# A nanobody on the acidic, lysine-flanked face of a transcriptional regulator

## The surface and the starting design

The nanobody covers a mostly helical patch of its target, where a run of acidic side chains lies between lysines, with a few nonpolar residues among them. The target is a transcriptional regulator from the Bacteroidota/Chlorobiota group, and the sequence below may be only one of its domains. All structures here are computed models, and every stated effect on binding comes from a computational interface score, not from a laboratory measurement.

Target sequence: MRLKKFNIEYGKTIFKSFSDVSRIRILNILSKKKEVSISDLEMILNFTQTKTSRHIYYLKNSGLLNSKNEDQFIFYSLREEALDIIDQIFEFLDKDDQLKKDLETYDTMYSNRELAKNKIELKTWK

Starting nanobody sequence: QVQLVESGGGLVQAEGSLRLSCLVSGDTSDYNYMGWYRQAPGKQREFVARIFSSGSTTYADSVRGRFTISKDNSKKTLYLQMGSLQPEDTAVYYCRLRNYGSYWGQGTQVTVSS

Modelled complex:
Amino acid sequence: MRLKKFNIEYGKTIFKSFSDVSRIRILNILSKKKEVSISDLEMILNFTQTKTSRHIYYLKNSGLLNSKNEDQFIFYSLREEALDIIDQIFEFLDKDDQLKKDLETYDTMYSNRELAKNKIELKTWK
Amino acid sequence: QVQLVESGGGLVQAEGSLRLSCLVSGDTSDYNYMGWYRQAPGKQREFVARIFSSGSTTYADSVRGRFTISKDNSKKTLYLQMGSLQPEDTAVYYCRLRNYGSYWGQGTQVTVSS
Repeated sequence: MRLKKFNIEYGKTIFKSFSDVSRIRILNILSKKKEVSISDLEMILNFTQTKTSRHIYYLKNSGLLNSKNEDQFIFYSLREEALDIIDQIFEFLDKDDQLKKDLETYDTMYSNRELAKNKIELKTWK
Repeated sequence: QVQLVESGGGLVQAEGSLRLSCLVSGDTSDYNYMGWYRQAPGKQREFVARIFSSGSTTYADSVRGRFTISKDNSKKTLYLQMGSLQPEDTAVYYCRLRNYGSYWGQGTQVTVSS
């Protein structure tokens, strides 16, 4: 089916997902980055594991997330049909300082992780 | 500021191919993703393909397997390779860059005749 049918219940799910500041911060990262683990969200947002897991499971049970297993880690991403609607909502919030800071923190962490992987990889080959 | 200029649109027969280009100018060092969208007359703009800064890609179901999004960082250019084109692919195609804001090009017309 090419056209995704969004009904009142799906709209309600979207609005409920945005009714919590912690979930707004999680959704912002997911709308801008392809995927993220719970441990990454904990570090970026300075959340506890319990808080992060509760909100991620809320979003997954709402039908908004895909999950992918990669070795010992589970990565979450927004379902493609939900991403465009959610990203449009964030256009109203693009000037929020906390949301900007969260994305900057993500970028810094990702950059440091790539450097660490490169050092480990070179070290292994020597 | 960021500016986006699309090119490569045109008229093509069904089953044909086109390559769209999007030249990006300005500061793009902190973008989150870039993408292609399209709008047919009388319809809402729809998602076609997205490439995240990580290099990961996603596609609308209607174009998966026929279209390929890519970028050349040295040329600051986003591409859309479109193959197996059908009349329903006829639209104005827009390039988008998403960072804290959203930047759009002016669009390039693609017309697929049967």

Both chains are numbered sequentially from their first residue, not by an antibody numbering scheme. On the target, the acidic residues are E80, D84, D87, E91 and D94. K32, K33 and K34 lie to one side and K100 to another, while L83 and L103 offer nonpolar surface.

All three binding loops (CDRs) of the nanobody take part. In CDR1, N32 and Y33 meet the target's K32, K33 and D87. In CDR2, R50 pairs with E80 and D84, F52 lies across the three lysines, and S56 and T58 reach K34. In CDR3, R96 and R98 face the acidic residues and Y100 rests against K100 and L103. Framework residue F47 sits beside E80 and D84.

Each round applies one or more mutations to the parent, the best design so far. A mutant replaces the parent only if it scores better.

## Round 1: Y33H + R98M

The parent is the starting design. Its Y33, in CDR1, hydrogen-bonds to the target's D87. Its R98, in CDR3, forms salt bridges with D87 and D94 and also lies against K32, a residue of like charge. The round puts histidine at 33 and methionine at 98.

Predicted binding is sharply reduced, and the parent stays. The model does not settle on a placement for the mutant, so no new contacts can be read. Methionine has no charge to offer D87 and D94, which may account for part of the loss, but the two mutations are not separated.

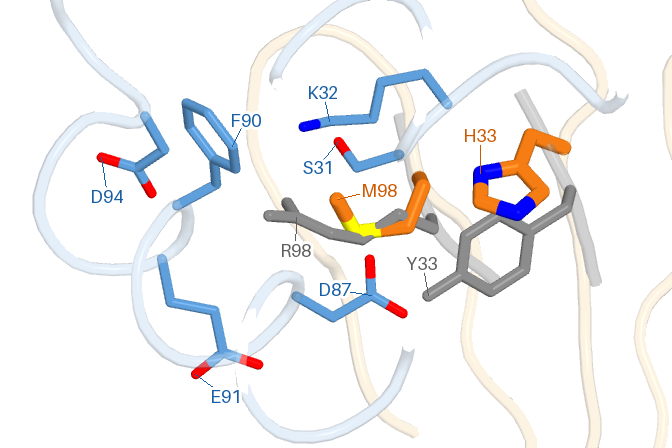
Close-up of Y33H and R98M, with the old side chains in gray, the new ones in orange and target residues including S31, K32, D87 and D94 in blue. Here and below, any dashes link polar atoms that lie close in one sampled model; a bond that most other predictions lack is treated as absent in the text.

## Round 2: F52L + R98K

F52, in CDR2, spreads over the target's K32, K33 and K34, and R98 has the acidic partners described above. Here leucine replaces the aromatic ring, and lysine replaces arginine while keeping the positive charge.

The double mutant is far inferior by the score, and it is set aside. Again the modelled complex is too uncertain to show where the new side chains go. Leucine lacks the flat ring that covered the lysines, a possible cause. Since lysine preserves the charge at 98, charge alone does not explain the result, and either mutation could be responsible.

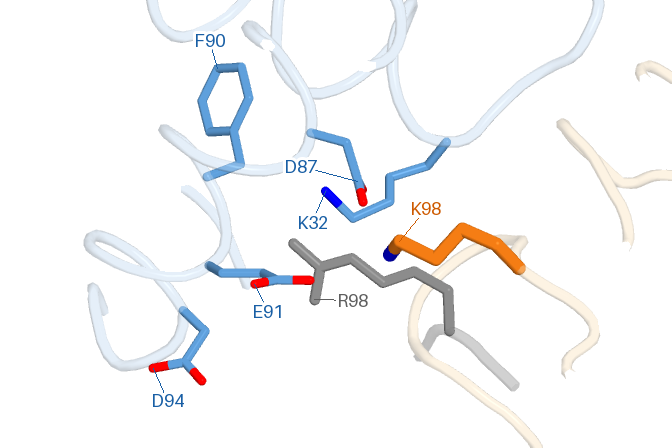
Close-up of R98K, with the target's K32, D87, F90, E91 and D94.

## Round 3: Y100W

Y100 sits in CDR3, where its ring rests against the target's K100 and L103. The single mutation exchanges it for tryptophan, which is larger and still aromatic.

Predicted affinity decreases, so Y100 is retained. W100 still lies against K100 but no longer meets L103, and framework residue F47 loses its contact with E80. The bulkier ring probably fits less well beside L103.

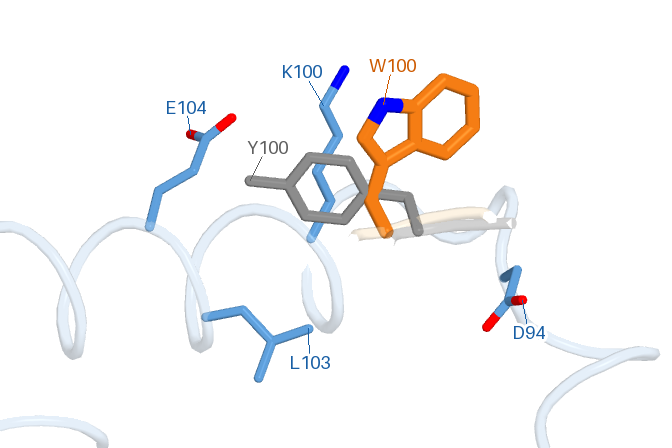
Close-up of Y100W, with the target's D94, K100, L103 and E104.

## Round 4: N32Y + R50H

N32, in CDR1, touches the target's K32 and hydrogen-bonds to K33. R50, at the start of CDR2, makes salt bridges with E80 and D84 and lies along L83. The mutations bring tyrosine to 32 and histidine to 50.

The pair is predicted to impair binding, and neither mutation is carried forward. Y32 rests on K32 and reaches L103, a new neighbor. H50 keeps only a slight contact with L83, and both salt bridges are gone. Other parts of the nanobody adjust: Y37 now meets D84, F47 meets L83, and the backbone of D61 hydrogen-bonds to E80, while R98 leaves K32. The likeliest reason for the decrease is the lost charge pairing at 50, though the pair does not prove it.

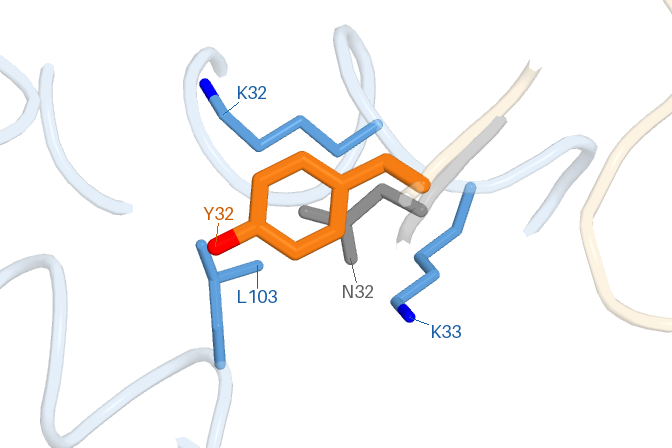
Close-up of N32Y, with the target's K32, K33 and L103.

## Round 5: S54K

S54 is a CDR2 residue at the edge of the interface, with only a faint contact to the target's Y110. Lysine makes it longer and positively charged.

By the score the mutant is inferior to the parent, which remains in place. K54 makes no more of Y110 than serine did. The visible differences lie elsewhere: F47 loses its contact with E80, and R98 loses its salt bridge with D94. Nothing at position 54 itself explains the decrease.

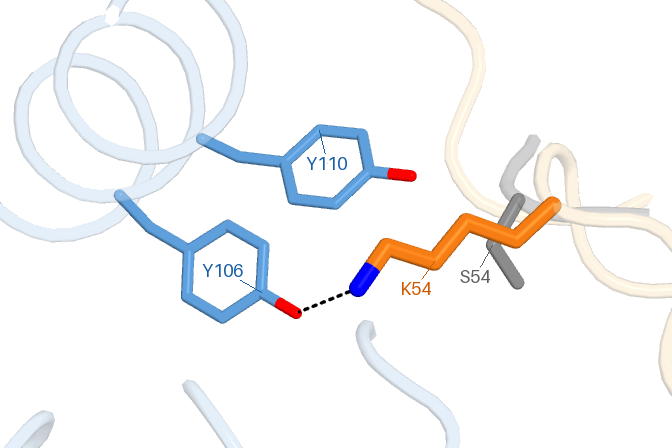
Close-up of S54K, with the target's Y106 and Y110.

## Round 6: T58S + G101S

T58, in CDR2, lies against the target's K34 and hydrogen-bonds to E80. G101, in CDR3, only grazes D94. Both positions become serine.

Predicted binding is reduced, and the parent passes unchanged to the next round. S58 keeps the hydrogen bond to E80 and lies against that residue, but it no longer covers K34. S101 has no lasting contact with the target. Nearby, R98 gains a hydrogen bond to the backbone of D87 but loses its salt bridge with D94. Serine is smaller than threonine, which may explain the exposed K34. How much each mutation contributes is unknown.

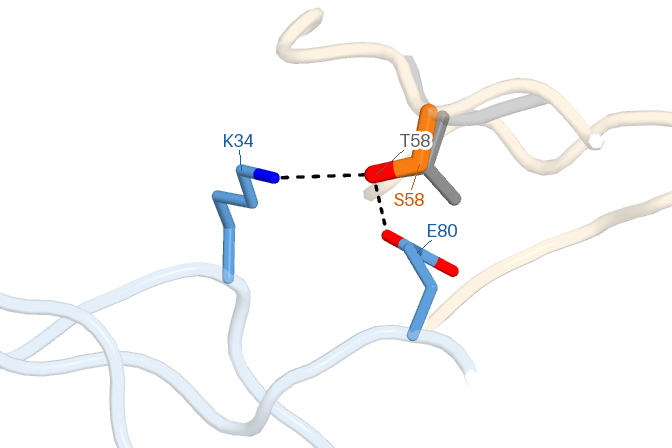
Close-up of T58S, with the target's K34 and E80.

## Round 7: R98T

This round changes R98 alone. In the parent, this CDR3 arginine bridges the target's D87 and D94 and lies close to K32. Threonine is short, polar and uncharged.

Predicted affinity falls steeply, and R98 stays. The model gives no reliable placement for the mutant, so its contacts remain unknown. With no other mutation present, the loss belongs to this position. Threonine has neither the charge nor the length to replace arginine between two acidic residues, which is the probable reason.

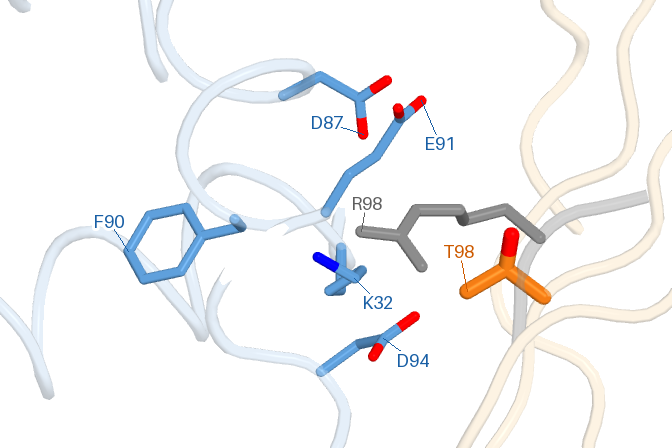
Close-up of R98T, with the target's K32, D87, F90, E91 and D94.

## Round 8: R50P + R98L

Two arginines change together. R50 pairs with the target's E80 and D84 from CDR2, and R98 pairs with D87 and D94 from CDR3. Proline and leucine take their places.

The double mutant is predicted to impair binding severely, and it is discarded. No dependable pose emerges from the model. Two positive charges facing an acidic surface are removed at once, a plausible cause, but the round cannot divide the damage between them.

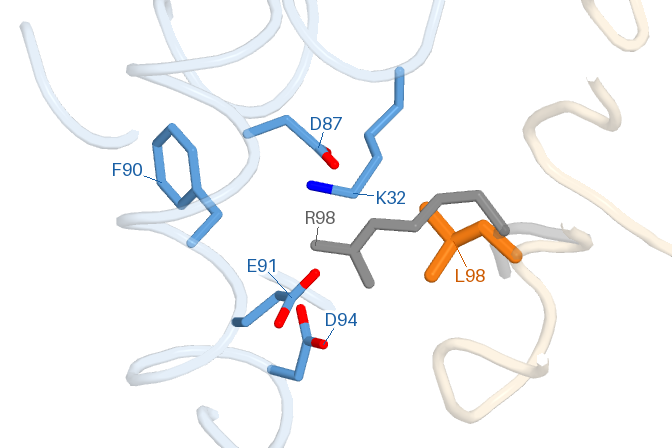
Close-up of R98L, laid onto the parent's pose, with the target's K32, D87, F90, E91 and D94.

## Round 9: N32Y + F52Y

N32 touches the target's K32 and hydrogen-bonds to K33, while F52 covers K32, K33 and K34. Both become tyrosine, so CDR1 gains a ring and CDR2 keeps one, now with a hydroxyl.

Predicted binding is improved, and the double mutant becomes the parent. Y32 lies against K32 and L103, and Y52 covers the same three lysines as before. The nanobody also shifts on the target: Y37 meets D84, R96 gains a salt bridge with D84, framework residue K76 reaches W125, and R98 moves off K32. The added ring at 32, which suits nonpolar L103, may contribute, but credit cannot be split between the mutations.

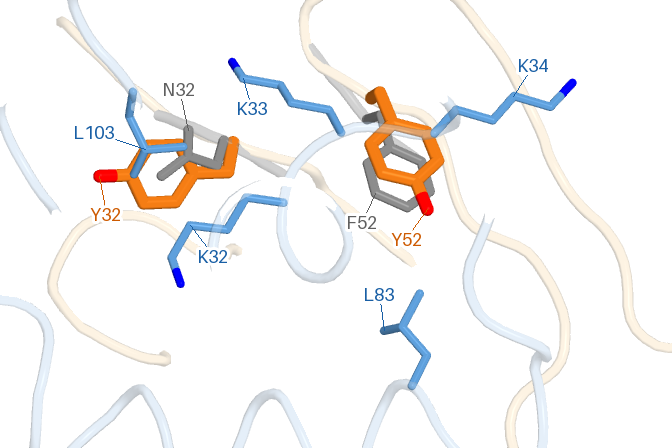
Close-up of N32Y and F52Y, with the target's K32, K33, K34, L83 and L103.

## Round 10: Y33R

In the new parent, Y33 still hydrogen-bonds to the target's D87 from CDR1. Arginine is longer and brings a positive charge to this acidic neighborhood.

The mutant is inferior by the score, and Y33 remains. Yet R33 forms a salt bridge with D87 and a hydrogen bond to the backbone of S31, and S102 gains contact with E91, including a hydrogen bond. The one listed loss is R98's hydrogen bond to the backbone of D87. The new contacts do not explain the decrease; crowding of two positive side chains around D87 is one possibility.

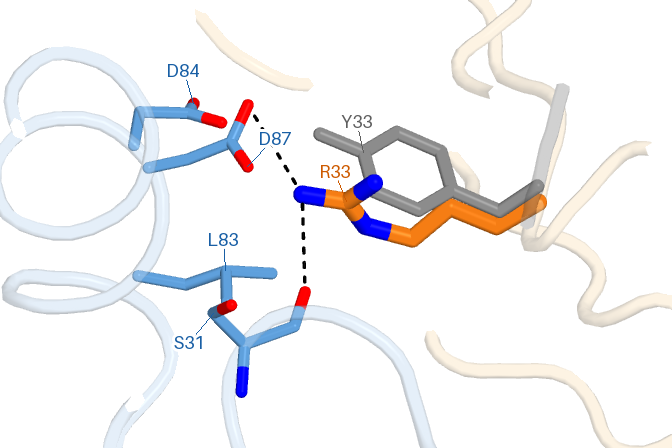
Close-up of Y33R, with the target's S31, L83, D84 and D87.

## Round 11: Y52V + S102D

Y52 spreads over the target's three neighboring lysines from CDR2. S102, in CDR3, makes only slight contact with E91. Valine replaces the ring, and aspartate places a negative charge near E91.

Predicted binding is greatly reduced, and the parent is kept. The mutant has no trustworthy modelled pose. The missing ring at 52 and like charges near E91 could each contribute, and this round cannot tell them apart.

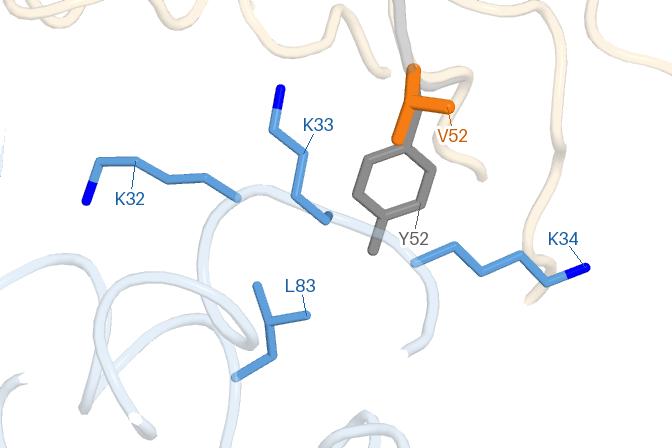
Close-up of Y52V, laid onto the parent's pose, with the target's K32, K33, K34 and L83.

## Round 12: T57D

T57 is a CDR2 residue with a marginal contact to the target's K34. Aspartate adds a negative charge beside a lysine-rich stretch.

Predicted binding is essentially unchanged, and the mutation is not carried forward. D57 gains a hydrogen bond to K34, but through its backbone, not through the new acidic side chain. The nanobody shifts, and M34, N73 and K76 lose contact with W125. The new bond and the lost contacts may roughly offset each other.

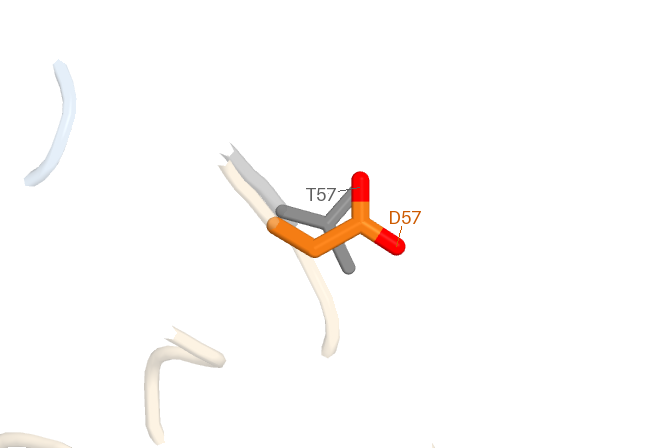
Close-up of T57D, where no target residue lies close enough to be drawn.

## Round 13: Y33W + S53E

Y33 hydrogen-bonds to the target's D87. S53, in CDR2, barely meets K33. Tryptophan enlarges the ring at 33, and glutamate gives 53 a negative charge.

The double mutant is superior by the score and becomes the parent. W33 lies against K32, and its side chain hydrogen-bonds to the backbone of S31. E53 makes no lasting contact, so any benefit from its charge near the lysines is not visible. The nanobody shifts again, losing the contacts of M34, N73 and K76 with W125. The broad ring of W33 over K32 is a likely contributor, but the mutations were not tested apart.

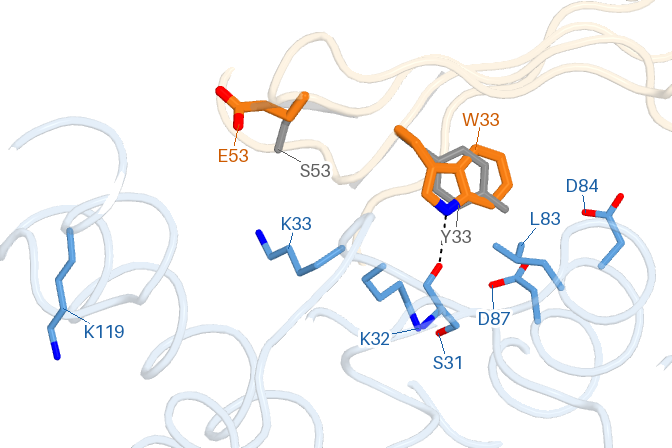
Close-up of Y33W and S53E, with target residues including S31, K32, K33 and D87.

## Round 14: R50M

R50 reaches the target's E80 and D84 through salt bridges and lies along L83. Methionine is also long and flexible, but it is uncharged.

Predicted affinity decreases, and R50 is retained. M50 still rests on L83, but the salt bridges disappear. Y37 loses its contacts with D84, and F47 loses E80. In partial exchange, R64 forms a salt bridge with E80, and T58 meets L83 and hydrogen-bonds to K34. Because methionine keeps the nonpolar contact, the missing charge is the probable reason.

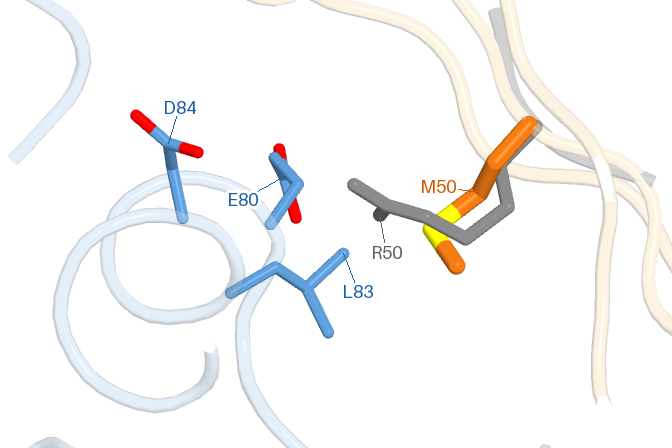
Close-up of R50M, with the target's E80, L83 and D84.

## Round 15: Y52Q

Y52 is the CDR2 ring lying over the target's K32, K33 and K34. Glutamine is polar and has no ring.

The mutant is far inferior by the score, and the parent continues. Q52 touches only K34, and T58 loses its own contact with K34. A new hydrogen bond from S102 to E91 does not make up for this in the prediction. Glutamine probably cannot cover the lysines as a broad aromatic ring does.

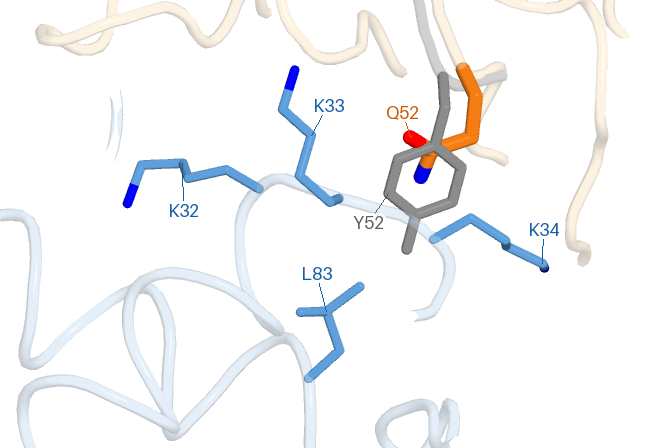
Close-up of Y52Q, with the target's K32, K33, K34 and L83.

## Round 16: W33Y + Y52F

W33 lies on the target's K32 and hydrogen-bonds to the backbone of S31, while Y52 covers the three lysines. Tyrosine at 33 is a smaller ring, and phenylalanine at 52 is a ring without the hydroxyl.

Together they are predicted to impair binding strongly, and both are dropped. Y33 turns to D87, with a hydrogen bond and close contact, and gives up S31 and K32. F52 touches the same lysines as Y52. The loss of the larger ring at 33 is the clearest difference, but the contacts hardly explain so large an effect, and a role for the hydroxyl at 52 remains possible.

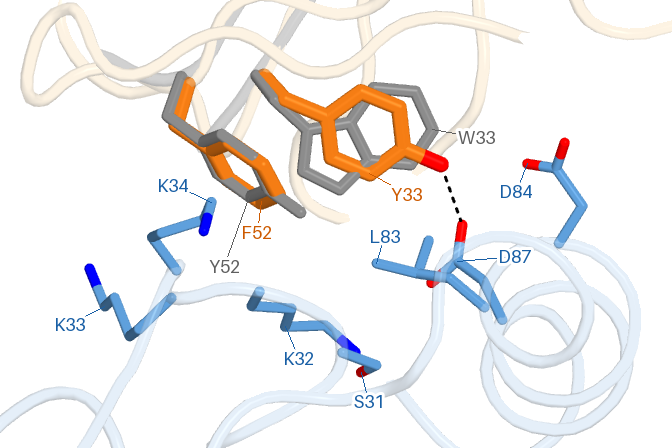
Close-up of W33Y and Y52F, with target residues including S31, K32, K33, K34 and D87.

## Round 17: Y32F

Y32, in CDR1, rests against the target's K32 and L103. Phenylalanine has the same ring without the hydroxyl.

Predicted affinity increases, and the mutant becomes the parent. F32 keeps both neighbors, while Y100 now also meets D94 and L103. A less polar ring may suit the surroundings of L103 better.

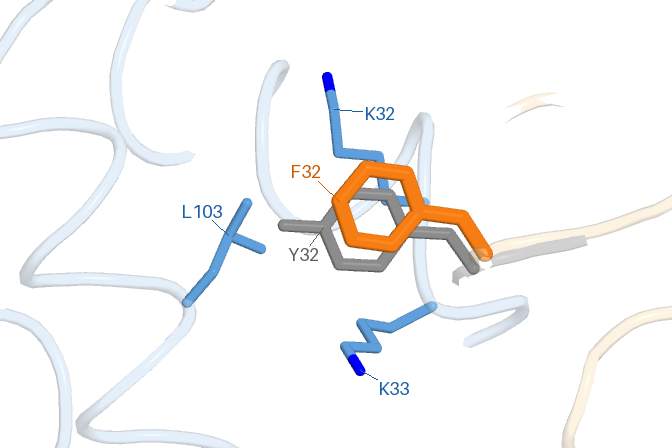
Close-up of Y32F, with the target's K32, K33 and L103.

## Round 18: R96I + Y100Q

R96, in CDR3, makes salt bridges with the target's D84, D87 and E91. Y100 lies against D94, K100 and L103. Isoleucine removes the charge at 96, and glutamine removes the ring at 100.

Predicted binding drops sharply, and the parent stays. I96 finds no stable partner on the target, and Q100 only skims D94 and K100. R50 swings from E80 and D84 to D87, F47 moves from E80 to L83, and T58 hydrogen-bonds to K34. The loss of R96's charge among acidic residues is a probable factor, but the missing ring at 100 may matter as well.

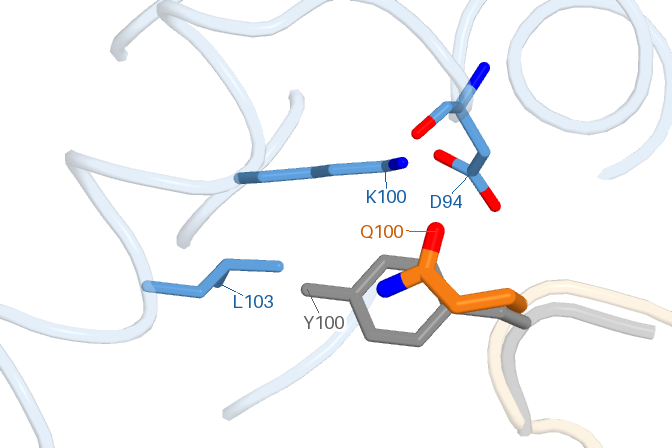
Close-up of Y100Q, with the target's D94, K100 and L103.

## Round 19: Y52R + R98Y

Y52 covers the target's three lysines, and R98 bridges D87 and D94. The mutations place arginine beside the lysines and tyrosine among the acids.

The double mutant is far inferior by the score, and the parent is unchanged. No credible placement is modelled. Both mutations set charge against the local surface: a positive side chain near lysines, and a neutral one where two acids had a positive partner. That fits the result, though the shares are unknown.

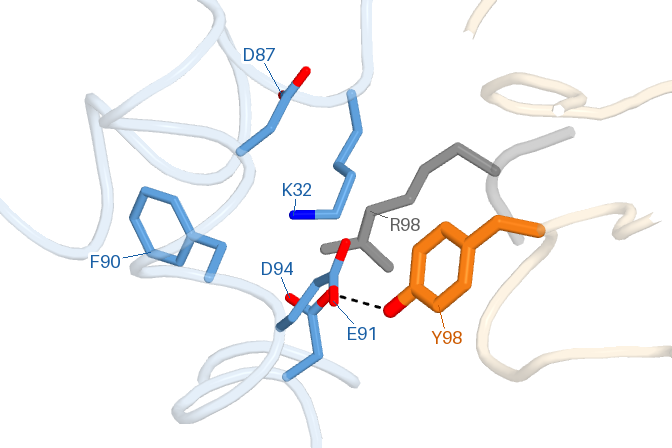
Close-up of R98Y, with the target's K32, D87, F90, E91 and D94.

## The best design

The best design overall is the Y32F mutant from round 17. Relative to the starting nanobody it carries N32F + Y33W + F52Y + S53E, and its predicted affinity is far higher.

Final nanobody sequence: QVQLVESGGGLVQAEGSLRLSCLVSGDTSDYFWMGWYRQAPGKQREFVARIYESGSTTYADSVRGRFTISKDNSKKTLYLQMGSLQPEDTAVYYCRLRNYGSYWGQGTQVTVSS

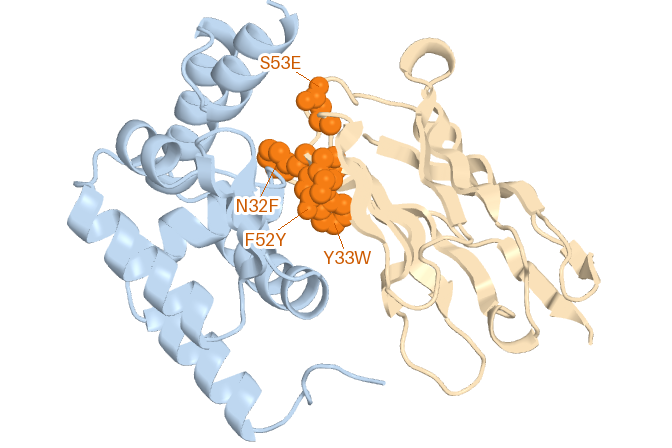
The whole final complex, with the target in pale blue, the nanobody in pale orange and the side chains that differ from the start as orange spheres.

## What this target wants from a binder

The predictions favor positive charge toward the acidic helices. R98, placed between D87 and D94, tolerates none of the replacements tried; threonine alone is enough for a large predicted loss, and the pair containing lysine also fails. Arginine is therefore the favored choice, not just any positive residue. R50 should keep its charge for E80 and D84, since methionine preserves the contact with L83 and still scores worse. R96 appears to play a similar role toward D84, D87 and E91, but it was changed only together with Y100.

Over K32, K33 and K34, the predictions favor a broad aromatic ring at 52. Glutamine alone is strongly unfavorable there. Tyrosine is the best-supported choice, although its advantage over phenylalanine was never isolated. At 33, tryptophan belongs to the best design, while arginine scores worse than tyrosine despite its added contacts; tryptophan's own share remains uncertain because S53E came with it.

Near L103, phenylalanine at 32 is favored over tyrosine. Tyrosine suits position 100, where the larger tryptophan scores worse. T58 is best left in place, though the case against serine is shared with G101S.

At the edges, T57D changes little and S54K is unfavorable, so contact with the target is a poor guide there. What to avoid is clearer: losing the arginines that face the acids, losing the ring over the lysines, and assuming that an extra salt bridge or hydrogen bond will raise predicted affinity.